# Side-chain replacements in a minibinder against a polymerase beta nucleotidyltransferase domain

The target is a polymerase beta nucleotidyltransferase domain-containing protein from Alphaproteobacteria.

Target sequence: MTVWLRAAMAGATANLQTAFLFGSAIDPKAVARDIDIVLVTKEGAGEKGWHAIRDWRDRLAVDFEERFHMPLSAMVVTPSEWAEIDGVVVREREVLI

Starting binder sequence: MSEKEKEKLTKRISRELEGISERDIKKIVEKAEKEGILKAIEKYQGKLPRKEYIKLMKLLYNP

The predicted pose of the binder on its target:
């Protein structure tokens, strides 16, 4: 699962600064119902880069659910938005890229 | 989450957000418990101003 996700991130590196896995998927006591990911765009990616990451994310979610039979949800944020949620929304995490 | 806790969260979110009804917030809270927070709010990305969307996210992850 994580290995597959990291490999998929290689296709998005032009506009993607970092990505984290978080939520129930990384809680060893939880039964994961879905996979939660945050995708942080590069500084200066602009509106076009943001939309490109969202389009890529939509395809990723389809491919992931097809392979693993589990929904994938990913939020796309700018670096300034990431600063607002880092440590508040996303706490425990695993680095994808 | 108990029904009492969900109602308290619904009312708190309703007070702090604009552009979304308490009825819809209740549905979001219910769906978030059943299917996960990101799944519950996904359709609101682009419908709410980004600041309101981030605030909704913060409230759901920090009830």
């Amino acid at each position: 699962m994580t290995v597959w996700l990291r490999a998929a991130m290689a296709g998005a590196t032009a506009n993607l600064q970092t990505a984290f896995l978080f939520g129930s998927a990384i809680d060893p006591k939880a039964v994961a119902r879905d996979i939660d990911i945050v995708l942080v765009t590069k500084e200066g990616a602009g509106e076009k880069g943001w939309h490109a990451i969202r389009d890529w994310r939509d395809r990723l979610a389809v491919d992931f659910e097809e392979r693993f039979h589990m929904p994938l949800s990913a939020m796309v944020v700018t670096p300034s938005e990431w600063a607002e949620i880092d440590g508040v929304v996303v706490r425990e995490r695993e680095v994808l890229i | 989450m108990s029904e009492k806790e969900k109602e308290k969260l619904t009312k708190r979110i309703s007070r702090e957000l604009e552009g979304i009804s308490e009825r819809d917030i209740k549905k979001i809270v219910e769906k978030a418990e059943k299917e996960g927070i990101l799944k519950a709010i996904e359709k609101y990305q682009g419908k709410l101003p980004r600041k309101e969307y981030i605030k909704l996210m913060k409230l759901l992850y920090n009830p």

All structures are computed, and every gain, loss or retention of binding is a prediction rather than a measurement.

## 1. E33D

The first candidate shortens E33, in helix 2 of the binder, to aspartate. The original glutamate has no lasting contact with the target. Predicted affinity is essentially unchanged, and the starting design remains the template, the sequence on which the next candidate is built. D33 also stays clear of the target, so the length of this acidic side chain probably matters little.

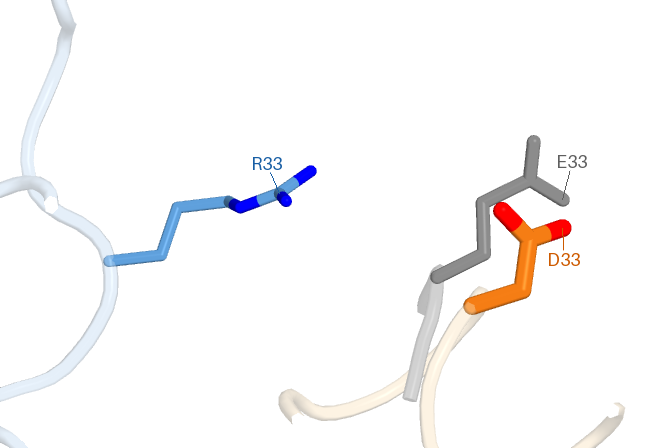
E33D near target R33, with the old side chain in gray, the new one in orange and the target residue in blue. Dashes in these pictures mark polar contacts in a single prediction; the discussion ignores those that don't recur across predictions.

## 2. L38F and E42P

Both replacements lie in binder helix 3, where L38 rests against target F22, D36, S73 and M75, and E42 only grazes target S73. The pair is expected to reduce affinity and is dropped. The complex cannot be modelled reliably, leaving the new contacts unknown. Phenylalanine may be too bulky for the space leucine fills, or proline, which lacks a backbone amide hydrogen, may disturb the helix. Their effects cannot be separated.

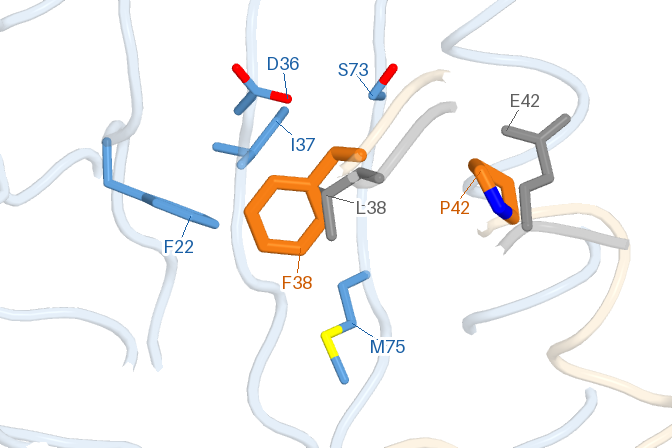
L38F and E42P with target F22, D36, I37, S73 and M75.

## 3. I54V and K58W

In binder helix 4, I54 lies against target E81 and I85, while K58 leans on target E84 and forms a salt bridge with it. The predicted effect of replacing both is negative, and the template is retained. No dependable binding arrangement emerges. Valine offers less nonpolar surface than isoleucine, and tryptophan puts a large, uncharged ring system in place of the lysine's charge. Either change could account for the result.

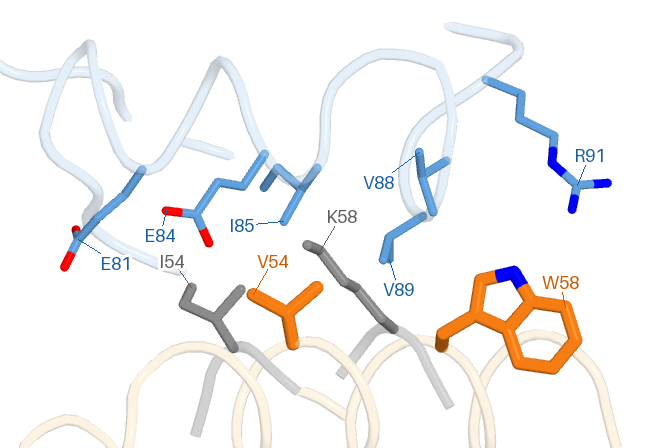
I54V and K58W with target E81, E84, I85, V88, V89 and R91.

## 4. Y61I

Binder Y61, near the end of helix 4, sits against target V89. Exchanging it for isoleucine is expected to hurt binding, so tyrosine stays. The candidate's position on the target is uncertain. One possible explanation is that isoleucine, though hydrophobic, is too short and branched to cover the surface that the flat ring reaches.

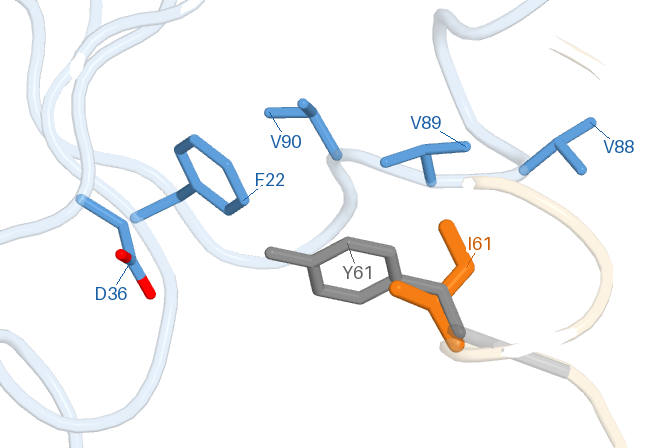
Y61I, laid onto the template's pose, with target F22, D36, V88, V89 and V90.

## 5. E33N and E35D

This candidate alters binder helix 2, where E33 makes no persistent contact and E35 just brushes target D34. The predicted effect is neutral, and neither replacement is kept. N33 now lightly touches target R33, and D35 remains at the edge of target D34. Elsewhere, binder R50 loses its salt bridge with target E47. The unchanged outcome suggests that neither this bridge nor the glancing helix 2 contacts contribute much.

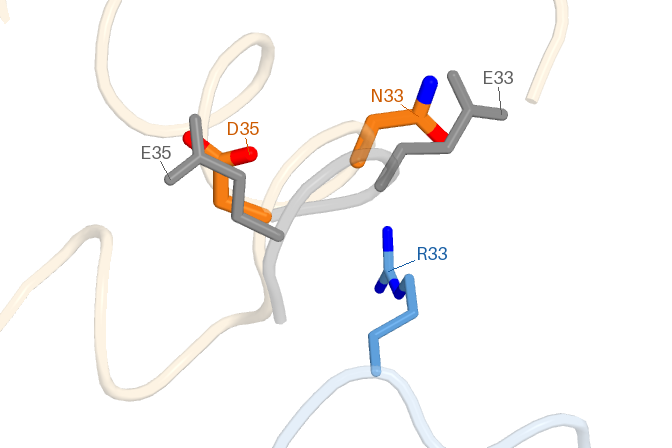
E33N and E35D near target R33.

## 6. K34E

Here the charge is reversed at binder K34, a helix 2 residue with no regular partner on the target. The replacement is expected neither to help nor to hurt, and the template stands. E34 finds no partner either, which probably explains why both charges are tolerated.

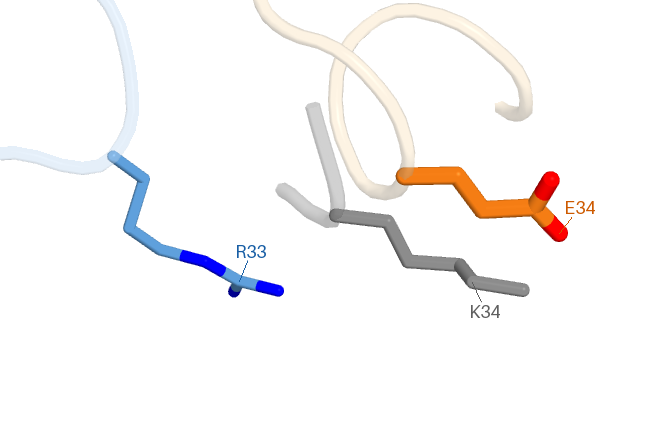
K34E near target R33.

## 7. Y61L

Binder Y61, the neighbor of target V89, is now replaced by leucine. Predicted affinity is lower, and the candidate is set aside. As with isoleucine, the model cannot place the binder with confidence. Leucine generally suits helices well, so poor helix formation is an unlikely common cause. Both replacements lack the reach, ring and hydroxyl of tyrosine, and one or more of these features probably matters.

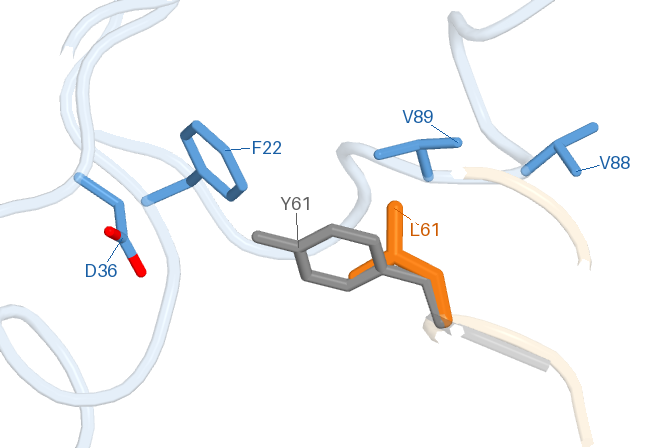
Y61L, laid onto the template's pose, with target F22, D36, V88 and V89.

## 8. Q45E

Q45, in binder helix 3, forms hydrogen bonds with target R54 and R57 and also lies against R54. Replacing its amide with a carboxylate is expected to enhance affinity greatly, and this candidate becomes the template.

E45 forms salt bridges with the same helical arginines. Glutamate is almost the same size and shape as glutamine, so it can probably keep the existing geometry while adding attraction to a positively charged patch. Other contacts adjust as well. Binder R50 gives up its salt bridge with target E47 and gains a hydrogen bond to the backbone of target V76, while binder K58 loses its packing against target E84 but keeps the salt bridge. The charge pairing at position 45 is the likeliest source of the gain.

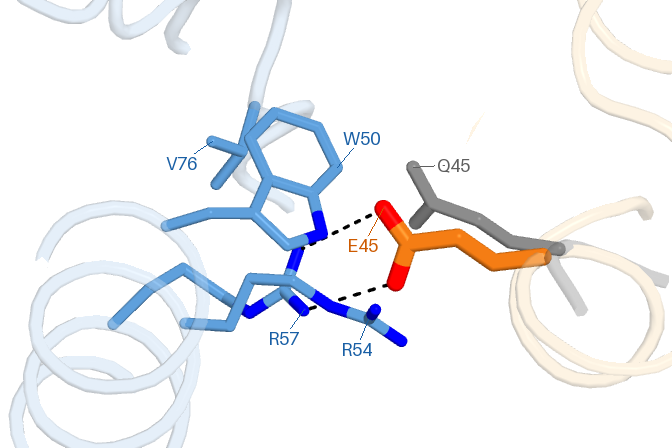
Q45E with target W50, R54, R57 and V76.

## 9. K34E and G46D

The next candidate combines K34E in binder helix 2 with G46D in helix 3. Neither original residue has a sustained contact with the target. Predicted affinity is higher, and both replacements join E45 in the new template.

E34 still contacts nothing consistently, but D46 forms a salt bridge with target R54, which already pairs with binder E45. Since K34E alone made no appreciable difference on the earlier template, G46D is probably responsible. Aspartate appears to extend the binder's acidic patch from a position where glycine had no side chain to offer.

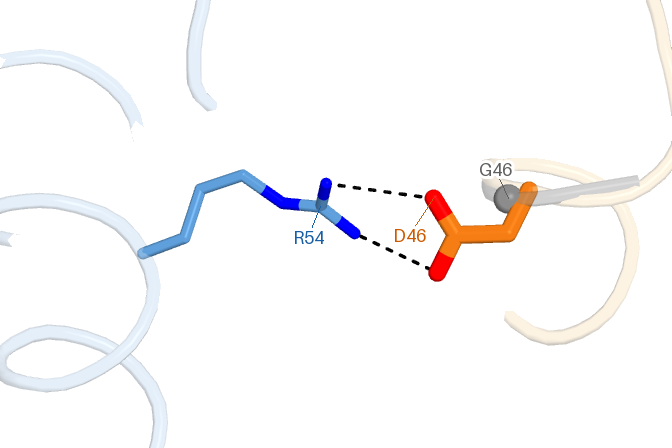
G46D with target R54.

## 10. E45K and K58R

In the template, binder E45 forms salt bridges with target R54 and R57, and binder K58 pairs with target E84 while resting against target V88. The predicted effect of changing them to lysine and arginine, respectively, is strongly negative, and both replacements are discarded.

K45 has no stable contact. R58 still touches V88, but it loses the E84 bridge and brings its positive charge close to target R91. The whole binder shifts, so that its L38 leaves target F22 and D36, and its D46 separates from target R54. New contacts evidently do not compensate: binder R50 pairs with target E84, binder I54 meets target I85, and binder Y61 forms a hydrogen bond with target D36. A positive charge facing the target's arginines is a plausible cause, consistent with the result for Q45E, although K58R may share the responsibility.

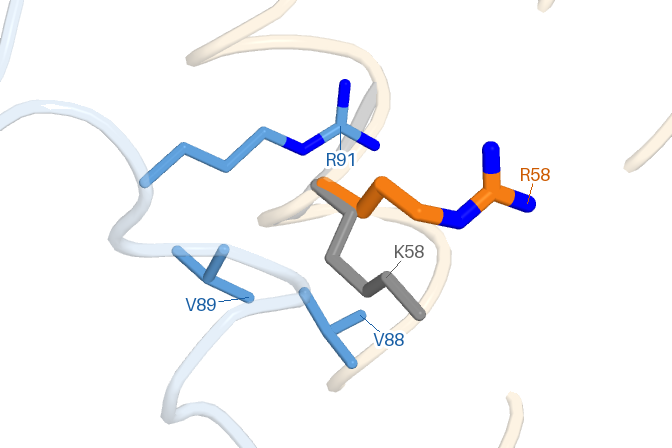
K58R with target V88, V89 and R91, with the old binder laid onto the new pose.

## 11. K4E

Binder K4 lies in helix 1 and does not engage the target. Reversing its charge leaves predicted affinity about the same, and the replacement is not adopted. E4 is likewise away from the interface. This suggests that the benefit of E45 and D46 comes from their placement rather than from a more negative binder overall.

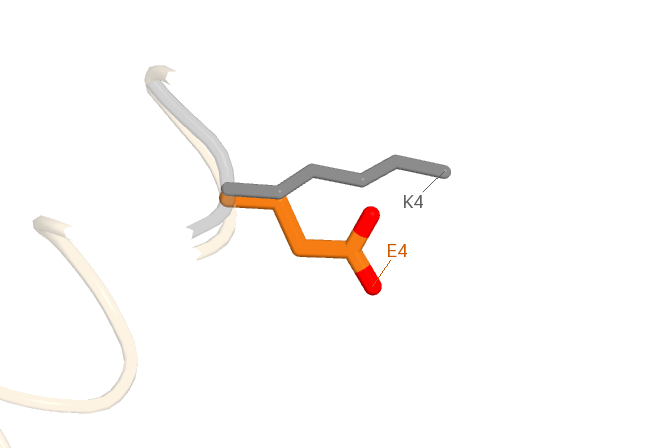
K4E, with no target residue close enough to be drawn.

## 12. L38Y and I54Q

These replacements span binder helices 3 and 4. L38 nestles among target F22, D36, S73 and M75, and in the current template I54 lies along target E81 and E84. Together they are expected to reduce affinity sharply, and the template is unchanged.

The prediction gives no trustworthy arrangement from which to read contacts. Tyrosine may crowd the leucine site, as phenylalanine may have done, and glutamine makes position 54 more polar. Every candidate that alters L38 or I54 is predicted to bind less well, but each carries another replacement, so neither position has been tested alone.

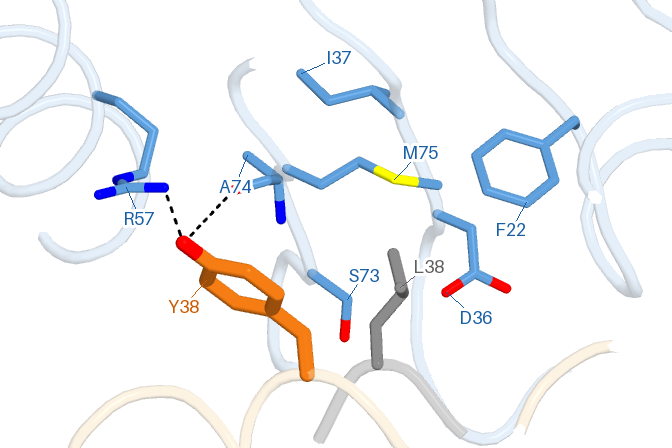
L38Y with target F22, D36, I37, R57, S73, A74 and M75.

## 13. G36E

Binder G36 occupies the loop between helices 2 and 3 and makes only marginal contact with target D34. Glutamate at this position is expected to hurt binding, and glycine is retained. E36 presses against D34, with its carboxylate near those of target D34 and D36. Repulsion between like charges is the likely reason, although the loop may also need the backbone freedom of glycine. Whereas binder D46 faces an arginine, this added acid faces other acids.

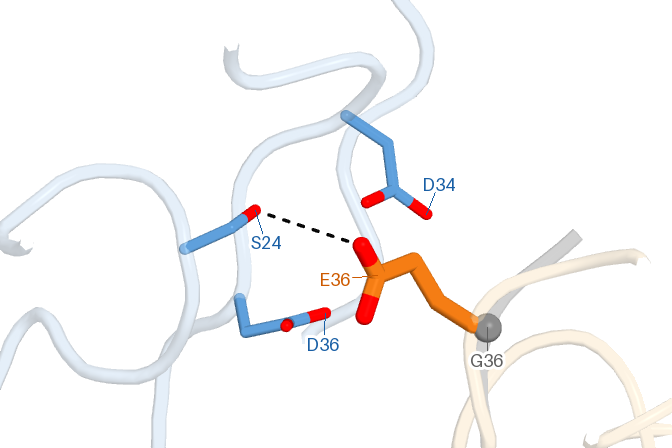
G36E with target S24, D34 and D36.

## 14. K39Q

K39, in binder helix 3, only skims target S73. With glutamine in its place, predicted affinity holds steady, and the candidate does not displace the template. Q39 gains a hydrogen bond to S73. Such a bond may add little because both polar groups could otherwise bond with water.

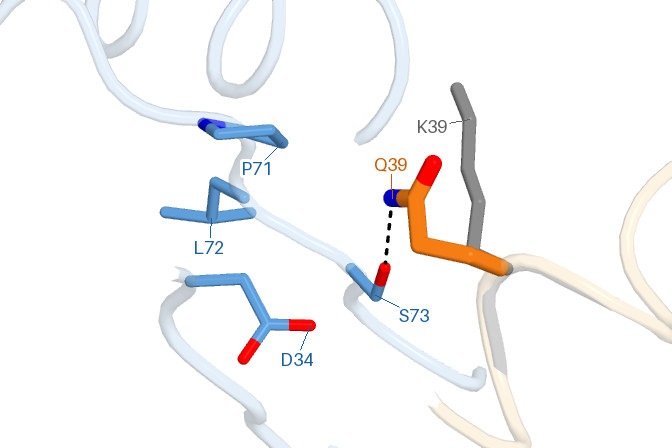
K39Q with target D34, P71, L72 and S73.

## 15. K39Q and K43P

K39Q is now paired with a proline at position 43, also in binder helix 3. In the template, K39 lightly touches target S73 and K43 has no consistent contact. The predicted effect is negligible, and neither replacement is carried forward. Q39 again forms a hydrogen bond with S73, and P43 stays out of the interface. Proline often disrupts helices, and the contacts do not explain its tolerance here.

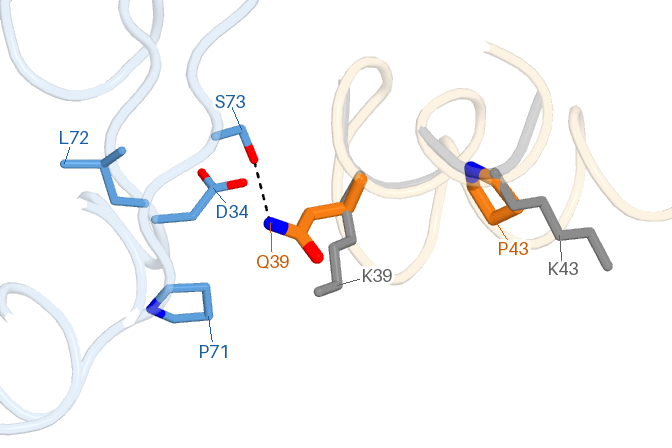
K39Q and K43P with target D34, P71, L72 and S73.

## 16. K51N

Binder K51 lies in helix 4 without a settled contact on the target. Asparagine is expected to leave affinity much as it is, so the template keeps its lysine. N51 does not engage the target either, suggesting that this position contributes little despite following the interface residue R50.

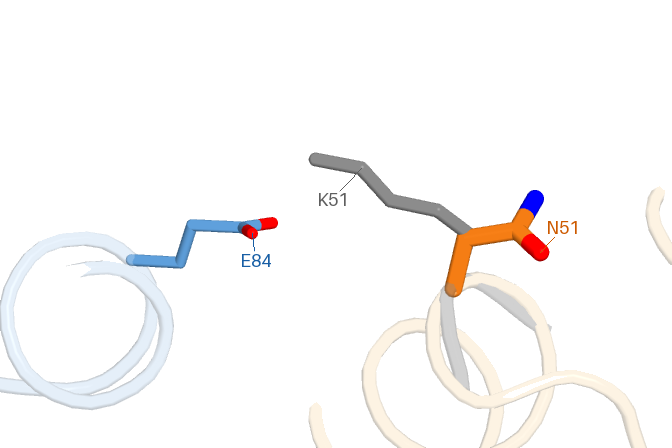
K51N near target E84.

## The resulting design and what the target favors

The best design is candidate 9, which carries K34E, Q45E and G46D. Its predicted affinity is much higher than that of the starting binder, and its interface is modelled with confidence.

Final binder sequence: MSEKEKEKLTKRISRELEGISERDIKKIVEKAEEEGILKAIEKYEDKLPRKEYIKLMKLLYNP

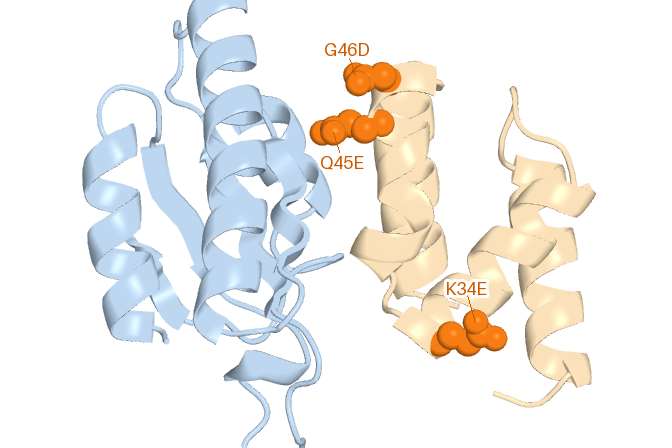
The final complex, with the target in pale blue, the binder in pale orange and the side chains that differ from the start as orange spheres.

Above all, the predictions favor acidic side chains opposite target R54 and R57. Glutamate at binder position 45 reaches both arginines and has the clearest support, while aspartate at 46 appears to reinforce the pairing with R54.

They also favor preserving the nonpolar contacts of binder helices 3 and 4: leucine at 38 against target F22, D36, S73 and M75, isoleucine at 54 along target E81 and E84, and tyrosine at 61 against target F22 and V89. Lysine at 58 suits target E84 and V88. Of these, only Y61 was tested alone. Three other binder residues contribute to the modelled interface but were never varied. R50 lies against target W50, pairs with E81 and bonds to the V76 backbone; M57 meets target M75 and V89; and N62 forms hydrogen bonds with target R91 and the V88 backbone.

The predictions argue against an acid at binder position 36, beside target D34 and D36, and against isoleucine or leucine at 61. With less certainty, because the replacements came in pairs, they disfavor a positive charge at 45, aromatic rings at 38, valine or glutamine at 54, tryptophan or arginine at 58, and proline at 42. Binder positions 4, 33, 34, 35, 39, 43 and 51 tolerate the replacements tried but offer no evident gain. The favored binder keeps its nonpolar contacts intact and places negative charge where it directly meets target R54 and R57.